# Fitting a minibinder to a Salmonella tail fiber assembly protein

The surface this binder covers is helical, with leucine, valine and isoleucine side chains lying among polar ones such as serine and glutamine. It belongs to a tail fiber assembly protein from Salmonella enterica, and the binder is an 83-residue helical miniprotein.

Target sequence: MSYHHGMPFDPQNTDVKETDQFGRKYATRYCTGTGQRDVFPSPIHATEAARIKAQEISVAVSQIVIVQTRLLTSPKDTELNKYLEDWRRYLLEMYDINPANAPQQVGLWPKKPTEV

Starting binder: EEKITEEEGEKLFEKFWKGLEKYRKKGKNAKLSPKTSKKLEKIYKKLLKQAGLSEEEYNISPDWTAIEQIYNLLFVVNEVLSQ

Modelled complex:
């Protein structure tokens, strides 16, 4: 099997950008030899971790207020109450992150809630 | 026109966060005393005005628990800090 293993990454060979749960864009590389797209996630360093923490706290408190307001008209909606609890848990998890020691891989960060 | 500074807003956020921790320990259904609720409602309305948000859109429900009301306070302080 022959690959261009060790071939330098060419940032000009990217044509699709992927985004993670925090809106960070990844570079992708199209490999013409395999027809596959490679995704090159970068680690989250302390300065970016602090920015993400502040951003996600803002997102979480906004979503909590929105869902609380929706519950005023549907207070017994089980799925909506779970969604509220998920956002409250997410906020607590984000608040507890120390940016200096935050996980560098996006997949190790708290998972953003989804409704349903 | 009294506007809080960024430093004052950060201190308010931390104060309300400590209140959140206190009421989480008391129970999810605990309510604020009427006196405390009225005092916090005045602060909430002041911060809404500073953030440029409508009181009609962001009304406080009289049925909210202490935890629910504190989350609204955290939200509006954060909106002020995001200006």
């Amino acid at each position: 099997m022959s690959y261009h293993h060790g071939m330098p990454f060419d940032p000009q060979n990217t044509d699709v950008k992927e985004t993670d749960q925090f809106g960070r864009k990844y570079a992708t590389r199209y490999c013409t030899g395999t027809g596959q797209r490679d995704v090159f996630p970068s680690p989250i360093h302390a300065t970016e971790a602090a920015r993400i923490k502040a951003q996600e706290i803002s997102v979480a408190v906004s979503q909590i207020v929105i869902v609380q307001t929706r519950l005023l008209t549907s207070p017994k909606d089980t799925e909506l109450n779970k969604y509220l609890e998920d956002w409250r848990r997410y906020l607590l998890e984000m608040y507890d992150i120390n940016p200096a020691n935050a996980p560098q891989q996006v997949g190790l960060w708290p998972k953003k809630p989804t409704e349903v | 026109e009294e506007k809080i500074t960024e430093e004052e807003g950060e201190k308010l956020f931390e104060k309300f966060w400590k209140g959140l921790e206190k009421y989480r320990k008391k129970g999810k259904n605990a309510k604020l005393s009427p006196k405390t609720s009225k005092k916090l409602e005045k602060i909430y309305k002041k911060l809404l005005k500073q953030a440029g948000l409508s009181e009609e859109e962001y009304n406080i429900s009289p049925d909210w628990t202490a935890i629910e009301q504190i989350y609204n306070l955290l939200f509006v302080v954060n909106e002020v800090l995001s200006q």

All structures and binding effects here are model predictions, and experiments might show something different. Each round makes changes to the binder and compares the result with the reference, the best design so far.

## Round 1: Glu14, Arg24 and Glu68

Changing Glu14 to Pro, Arg24 to Gln and Glu68 to Ile is strongly disfavored by the calculation. In the reference, Glu14 grazes target Tyr95, Arg24 lies against target Leu92, and Glu68 packs against target Gln68, with a backbone hydrogen bond between them. The variant has no reliable placement. Proline may disrupt helix 1, though any of these changes could be responsible.

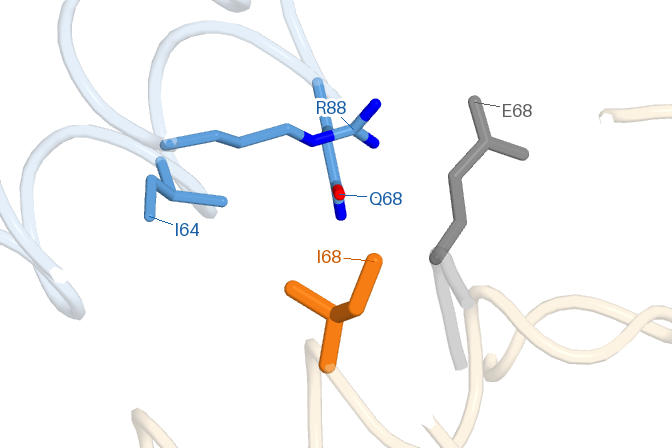
Glu68 to Ile, overlaid on the reference pose near target Ile64, Gln68 and Arg88, with the old side chain gray, the new one orange and target residues blue. In every panel, a dashed line is a polar contact in that particular model; the discussion ignores those that don't recur across predictions.

## Round 2: Gln69 and Ser82

Gln69 to Ile with Ser82 to Asn is favored, and becomes the reference. Both sit in helix 3, but position 69 has no steady target contact before or after. Ser82 only brushes target Ser58, whereas the longer Asn hydrogen-bonds to it, a plausible source of the gain.

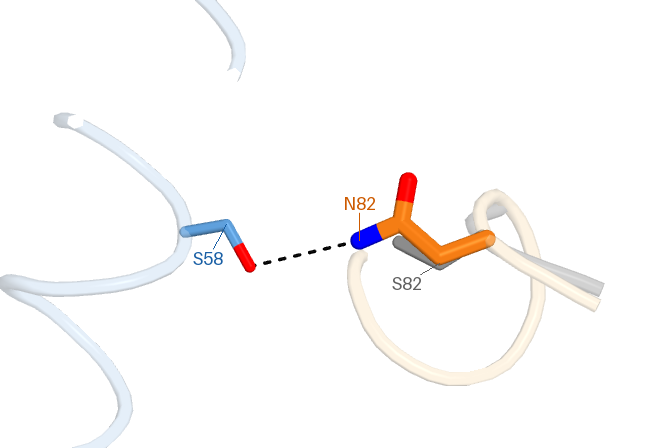
Ser82 to Asn beside target Ser58.

## Round 3: Phe13, Glu68 and Phe75

The calculation strongly disfavors Phe13 to His, Glu68 to Leu and Phe75 to Val together. Phe13, in helix 1, rests on target Ile57 and Tyr95, while Phe75, in helix 3, covers target Val61, Ser62 and Val65. No dependable pose remains, perhaps because polar His and small Val replace these broad hydrophobic rings poorly.

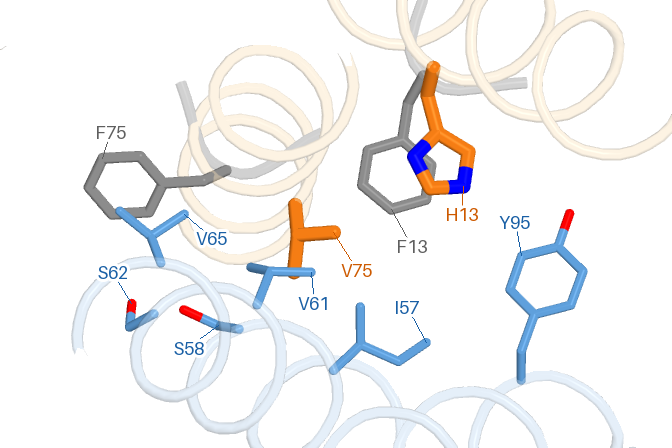
Phe75 to Val and Phe13 to His, overlaid on the reference pose near target Ile57, Val61, Val65 and Tyr95.

## Round 4: Glu68, Tyr71 and Leu74

Glu68 to Asn, Tyr71 to Leu and Leu74 to Ser, all in helix 3, are heavily disfavored. Tyr71 packs against target Ile64, Arg88 and Leu91, and Leu74 skims target Val61. The variant's position is uncertain. Each replacement is smaller, so the helix may fit the surface less snugly.

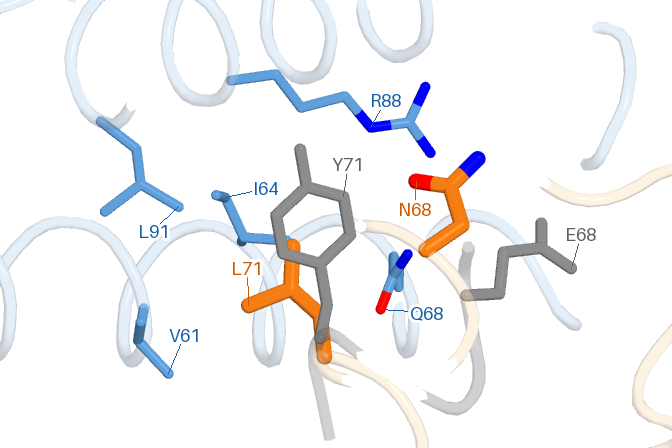
Tyr71 to Leu and Glu68 to Asn near target Ile64, Gln68, Arg88 and Leu91.

## Round 5: Phe13, Tyr71 and Glu79

Combining Phe13 to Tyr, Tyr71 to Phe and Glu79 to Arg is strongly disfavored. No convincing pose emerges. The aromatic swaps only add or remove a hydroxyl, while Arg reverses a charge that lightly touches target Ser62. The contacts do not reveal which matters.

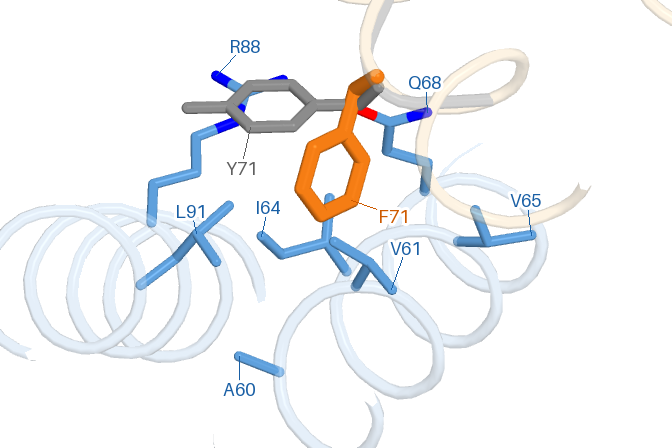
Tyr71 to Phe, overlaid on the reference pose near target Ile64, Arg88 and Leu91.

## Round 6: Asn29, Ile43 and Asn59

The calculation favors Asn29 to Asp, Ile43 to Lys and Asn59 to Val, and all are carried forward. Positions 29 and 59 lie in loops, and 43 in helix 2. None steadily touches the target in either design, so contacts leave the gain unexplained.

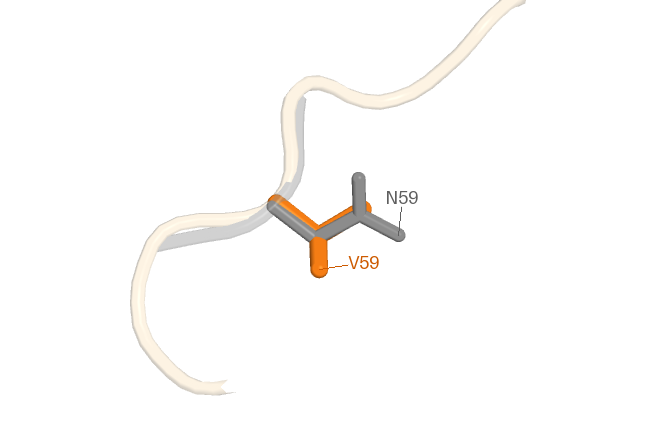
Asn59 to Val, with no target residue close enough to draw.

## Round 7: Glu68 and Asn72

Glu68 to Arg with Asn72 to Asp is sharply disfavored. In helix 3, Asn72 touches target Val65 and hydrogen-bonds to target Gln68, which is also Glu68's partner. The variant cannot be placed confidently. Arg may be repelled by nearby target Arg88, and Asp brings charge against a hydrophobic valine.

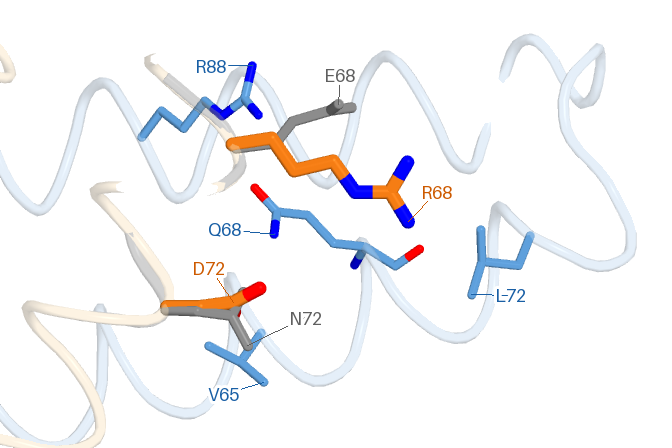
Glu68 to Arg and Asn72 to Asp, overlaid on the reference pose near target Val65, Gln68 and Arg88.

## Round 8: Glu68, Tyr71 and Phe75

Glu68 to Ala, Tyr71 to Lys and Phe75 to Leu are disfavored by a wide margin. The pose becomes unreliable. Helix 3 gives up the rings covering target Val61, Ile64, Val65 and Leu91, and Lys probably sits poorly beside the positive target Arg88.

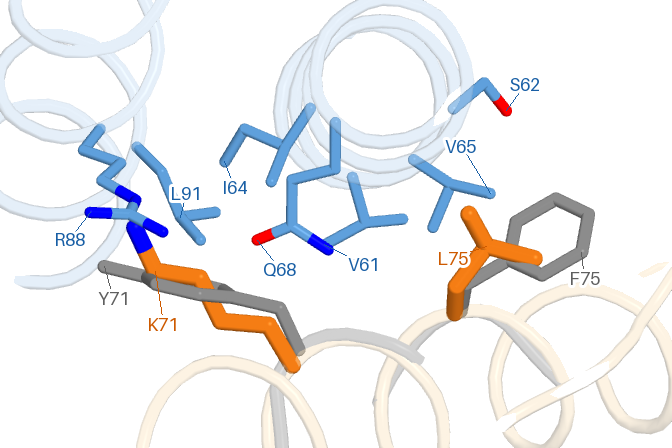
Tyr71 to Lys and Phe75 to Leu, overlaid on the reference pose near target Val61, Ile64, Val65 and Arg88.

## Round 9: Phe75 and Glu79

The calculation strongly disfavors Phe75 to Tyr paired with Glu79 to Ile. No trustworthy placement results. The added hydroxyl may not fit where Phe75 meets target Val61 and Val65, although losing Glu79 beside target Ser62 could also matter.

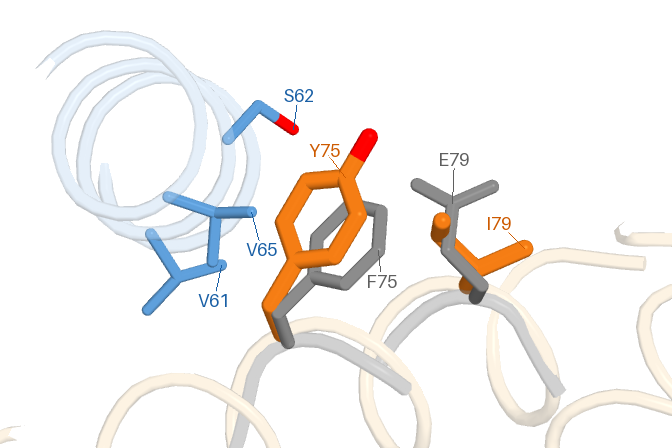
Phe75 to Tyr and Glu79 to Ile, overlaid on the reference pose near target Val61, Ser62 and Val65.

## Round 10: Glu68 and Asn78

Glu68 to Val with Asn78 to His is heavily disfavored. Asn78, in helix 3, hydrogen-bonds to target Ser58 and packs against it and target Val61. The variant lacks a clear pose. A bulkier His may miss that bond, and Val offers target Gln68 no polar side chain.

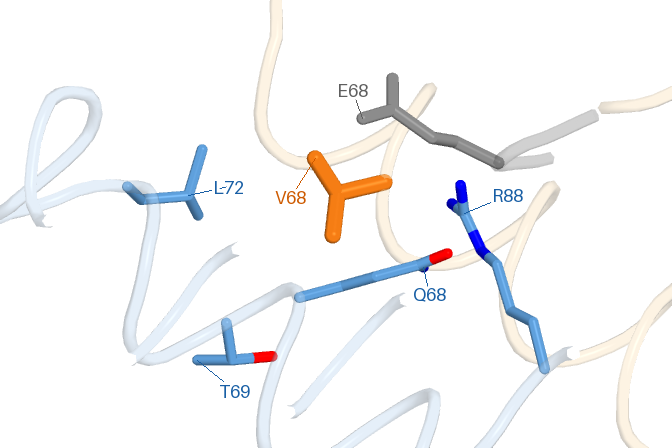
Glu68 to Val, overlaid on the reference pose near target Gln68 and Arg88.

## Round 11: Ile60 and Asn72

Ile60 to Leu with Asn72 to Val is favored, giving a new reference. Loop position 60 still has no steady target contact. Val72 gives up the hydrogen bond to target Gln68 but stays against target Val65, plausibly a better hydrophobic match. The loop's contacts shift too: Ser61 gains target Leu72, Trp64 gains target Thr69, and Tyr58 loses target Val65.

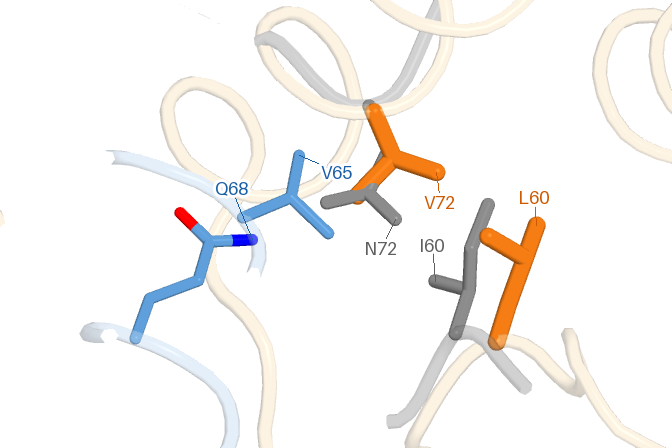
Asn72 to Val and Ile60 to Leu, with target Val65 and Gln68.

## Round 12: Tyr71 and Val72

Changing Tyr71 to Phe and Val72 to Ala is strongly disfavored. Phe71 still packs against target Ile64, Arg88 and Leu91, but Ala72 hardly reaches target Val65, and binder Phe13 loses target Tyr95. Thinner packing may explain the result, though the missing hydroxyl cannot be excluded.

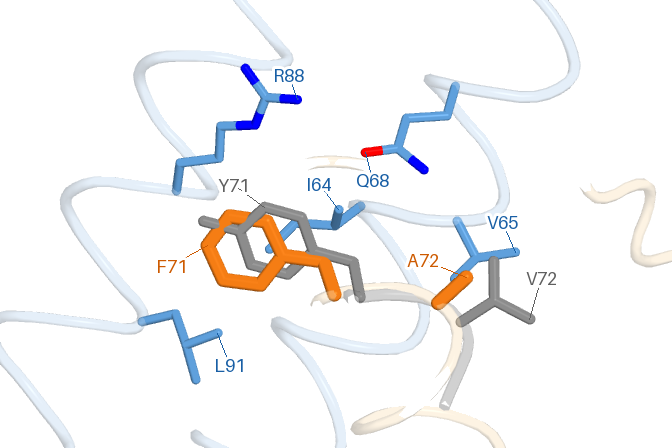
Tyr71 to Phe and Val72 to Ala near target Ile64, Val65, Arg88 and Leu91.

## Round 13: Arg24 and Tyr71

The calculation sharply disfavors Arg24 to Met with Tyr71 to Trp. The binder's placement becomes doubtful. Met could in principle pack against target Leu92 as Arg does, while Trp may be too large for the space by target Ile64, Arg88 and Leu91.

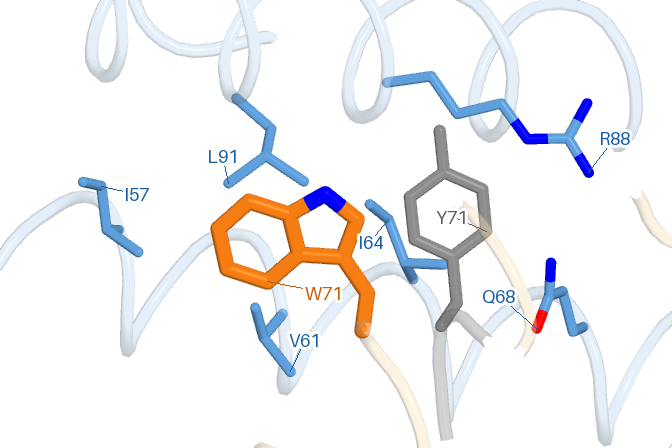
Tyr71 to Trp near target Ile64, Arg88 and Leu91.

## Round 14: Trp17 and Phe75

Trp17 to Lys and Phe75 to Ser are strongly disfavored together. Trp17, in helix 1, spans target Leu91, Leu92 and Tyr95. No reliable pose survives, probably because charged and polar side chains now face the hydrophobic patches these rings covered.

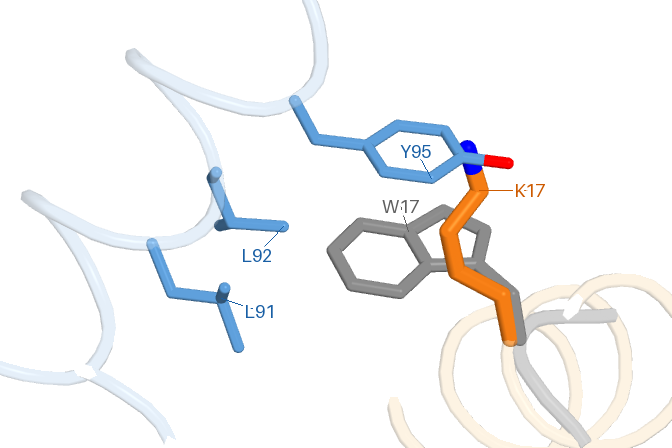
Trp17 to Lys, overlaid on the reference pose near target Leu91, Leu92 and Tyr95.

## Round 15: Ile67 and Tyr71

Ile67 to Trp with Tyr71 to Asp is disfavored by a large margin. Ile67, in helix 3, just grazes target Arg88, and the variant has no dependable pose. Asp might seem a partner for that arginine, but it is short and poorly suited to target Ile64 and Leu91. Trp may add crowding.

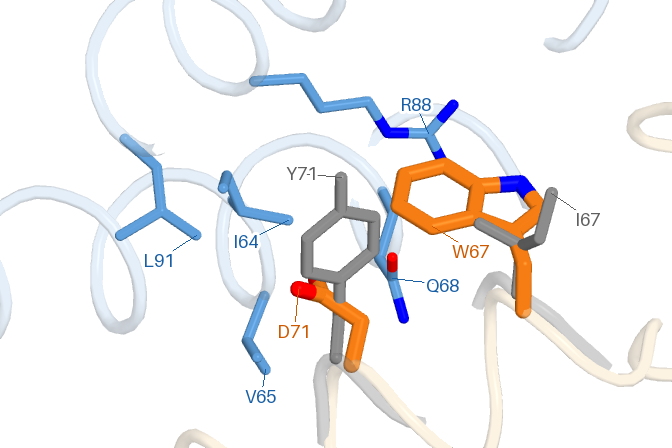
Tyr71 to Asp and Ile67 to Trp, overlaid on the reference pose near target Ile64, Arg88 and Leu91.

## Round 16: Tyr71 and Leu74

The calculation heavily disfavors Tyr71 to Asp with Leu74 to Met. Placement is again uncertain. Met is a mild substitution at a position that only skims target Val61, so suspicion falls on Asp71, shared with the previous round.

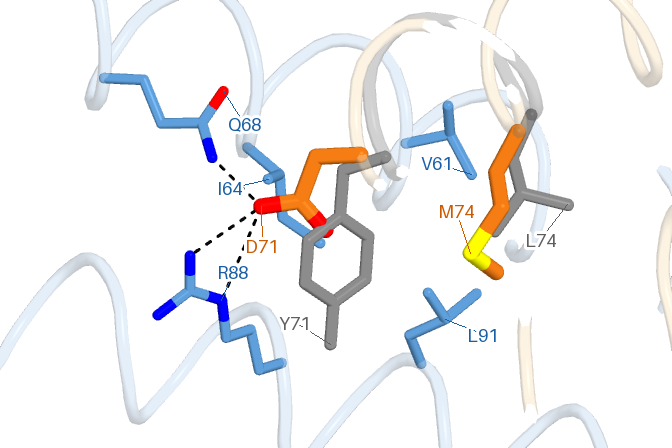
Tyr71 to Asp and Leu74 to Met near target Val61, Ile64, Arg88 and Leu91.

## Round 17: Ser61 and Leu74

Ser61 to Asn with Leu74 to His is strongly disfavored. No clear pose is found. Asn may crowd the loop where Ser61 meets target Leu72, and His puts a polar ring near target Val61.

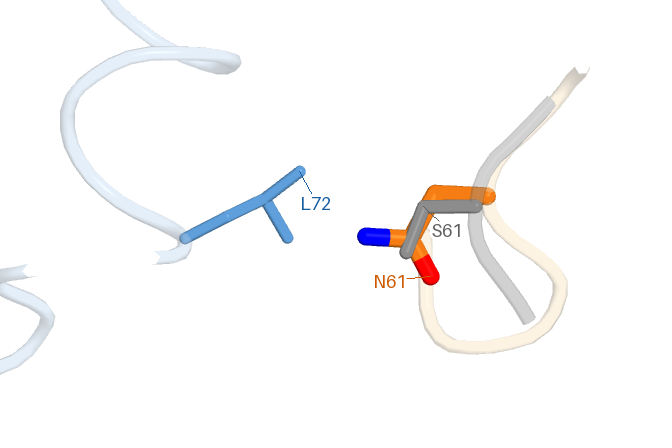
Ser61 to Asn, overlaid on the reference pose beside target Leu72.

## What this target wants from a binder

The best design is the reference from round 11. It has a confidently predicted interface, and the calculation strongly favors it over the start. It carries Asn29 to Asp, Ile43 to Lys, Asn59 to Val, Ile60 to Leu, Gln69 to Ile, Asn72 to Val and Ser82 to Asn.

Final binder: EEKITEEEGEKLFEKFWKGLEKYRKKGKDAKLSPKTSKKLEKKYKKLLKQAGLSEEEYVLSPDWTAIEIIYVLLFVVNEVLNQ

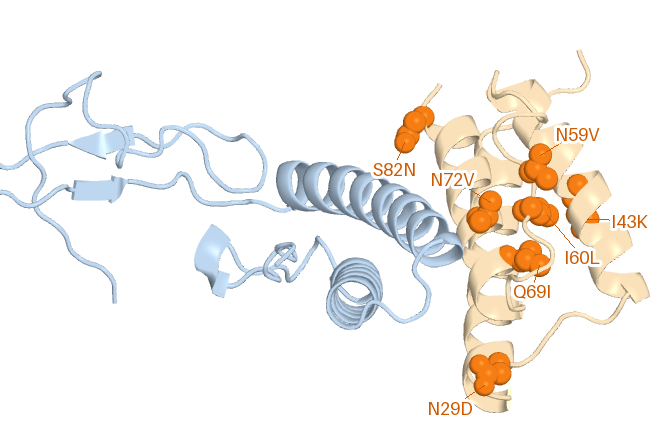
The final complex, with the target pale blue, the binder pale orange and side chains that differ from the start as orange spheres.

Because changes always come in groups, preferences at single positions are inferences. The predictions favor a hydrophobic center on helix 3: Tyr71 against target Ile64, Arg88 and Leu91, Val72 against target Val65, and Phe75 over target Val61, Ser62 and Val65. Polar residues flank it, with Glu68 meeting target Gln68, and Asn78 and Asn82 hydrogen-bonding to target Ser58.

On helix 1, the favored design keeps aromatic Phe13 on target Tyr95, Trp17 across target Leu91, Leu92 and Tyr95, and the long Arg24 against target Leu92. In the loop, small Ser61 and bulky Trp64 both cover target Leu72.

The predictions argue against shrinking the aromatic residues, placing charge on the hydrophobic patches or replacing Glu68. Even close aromatic substitutes at binder positions 71 and 75 appear only in strongly disfavored designs.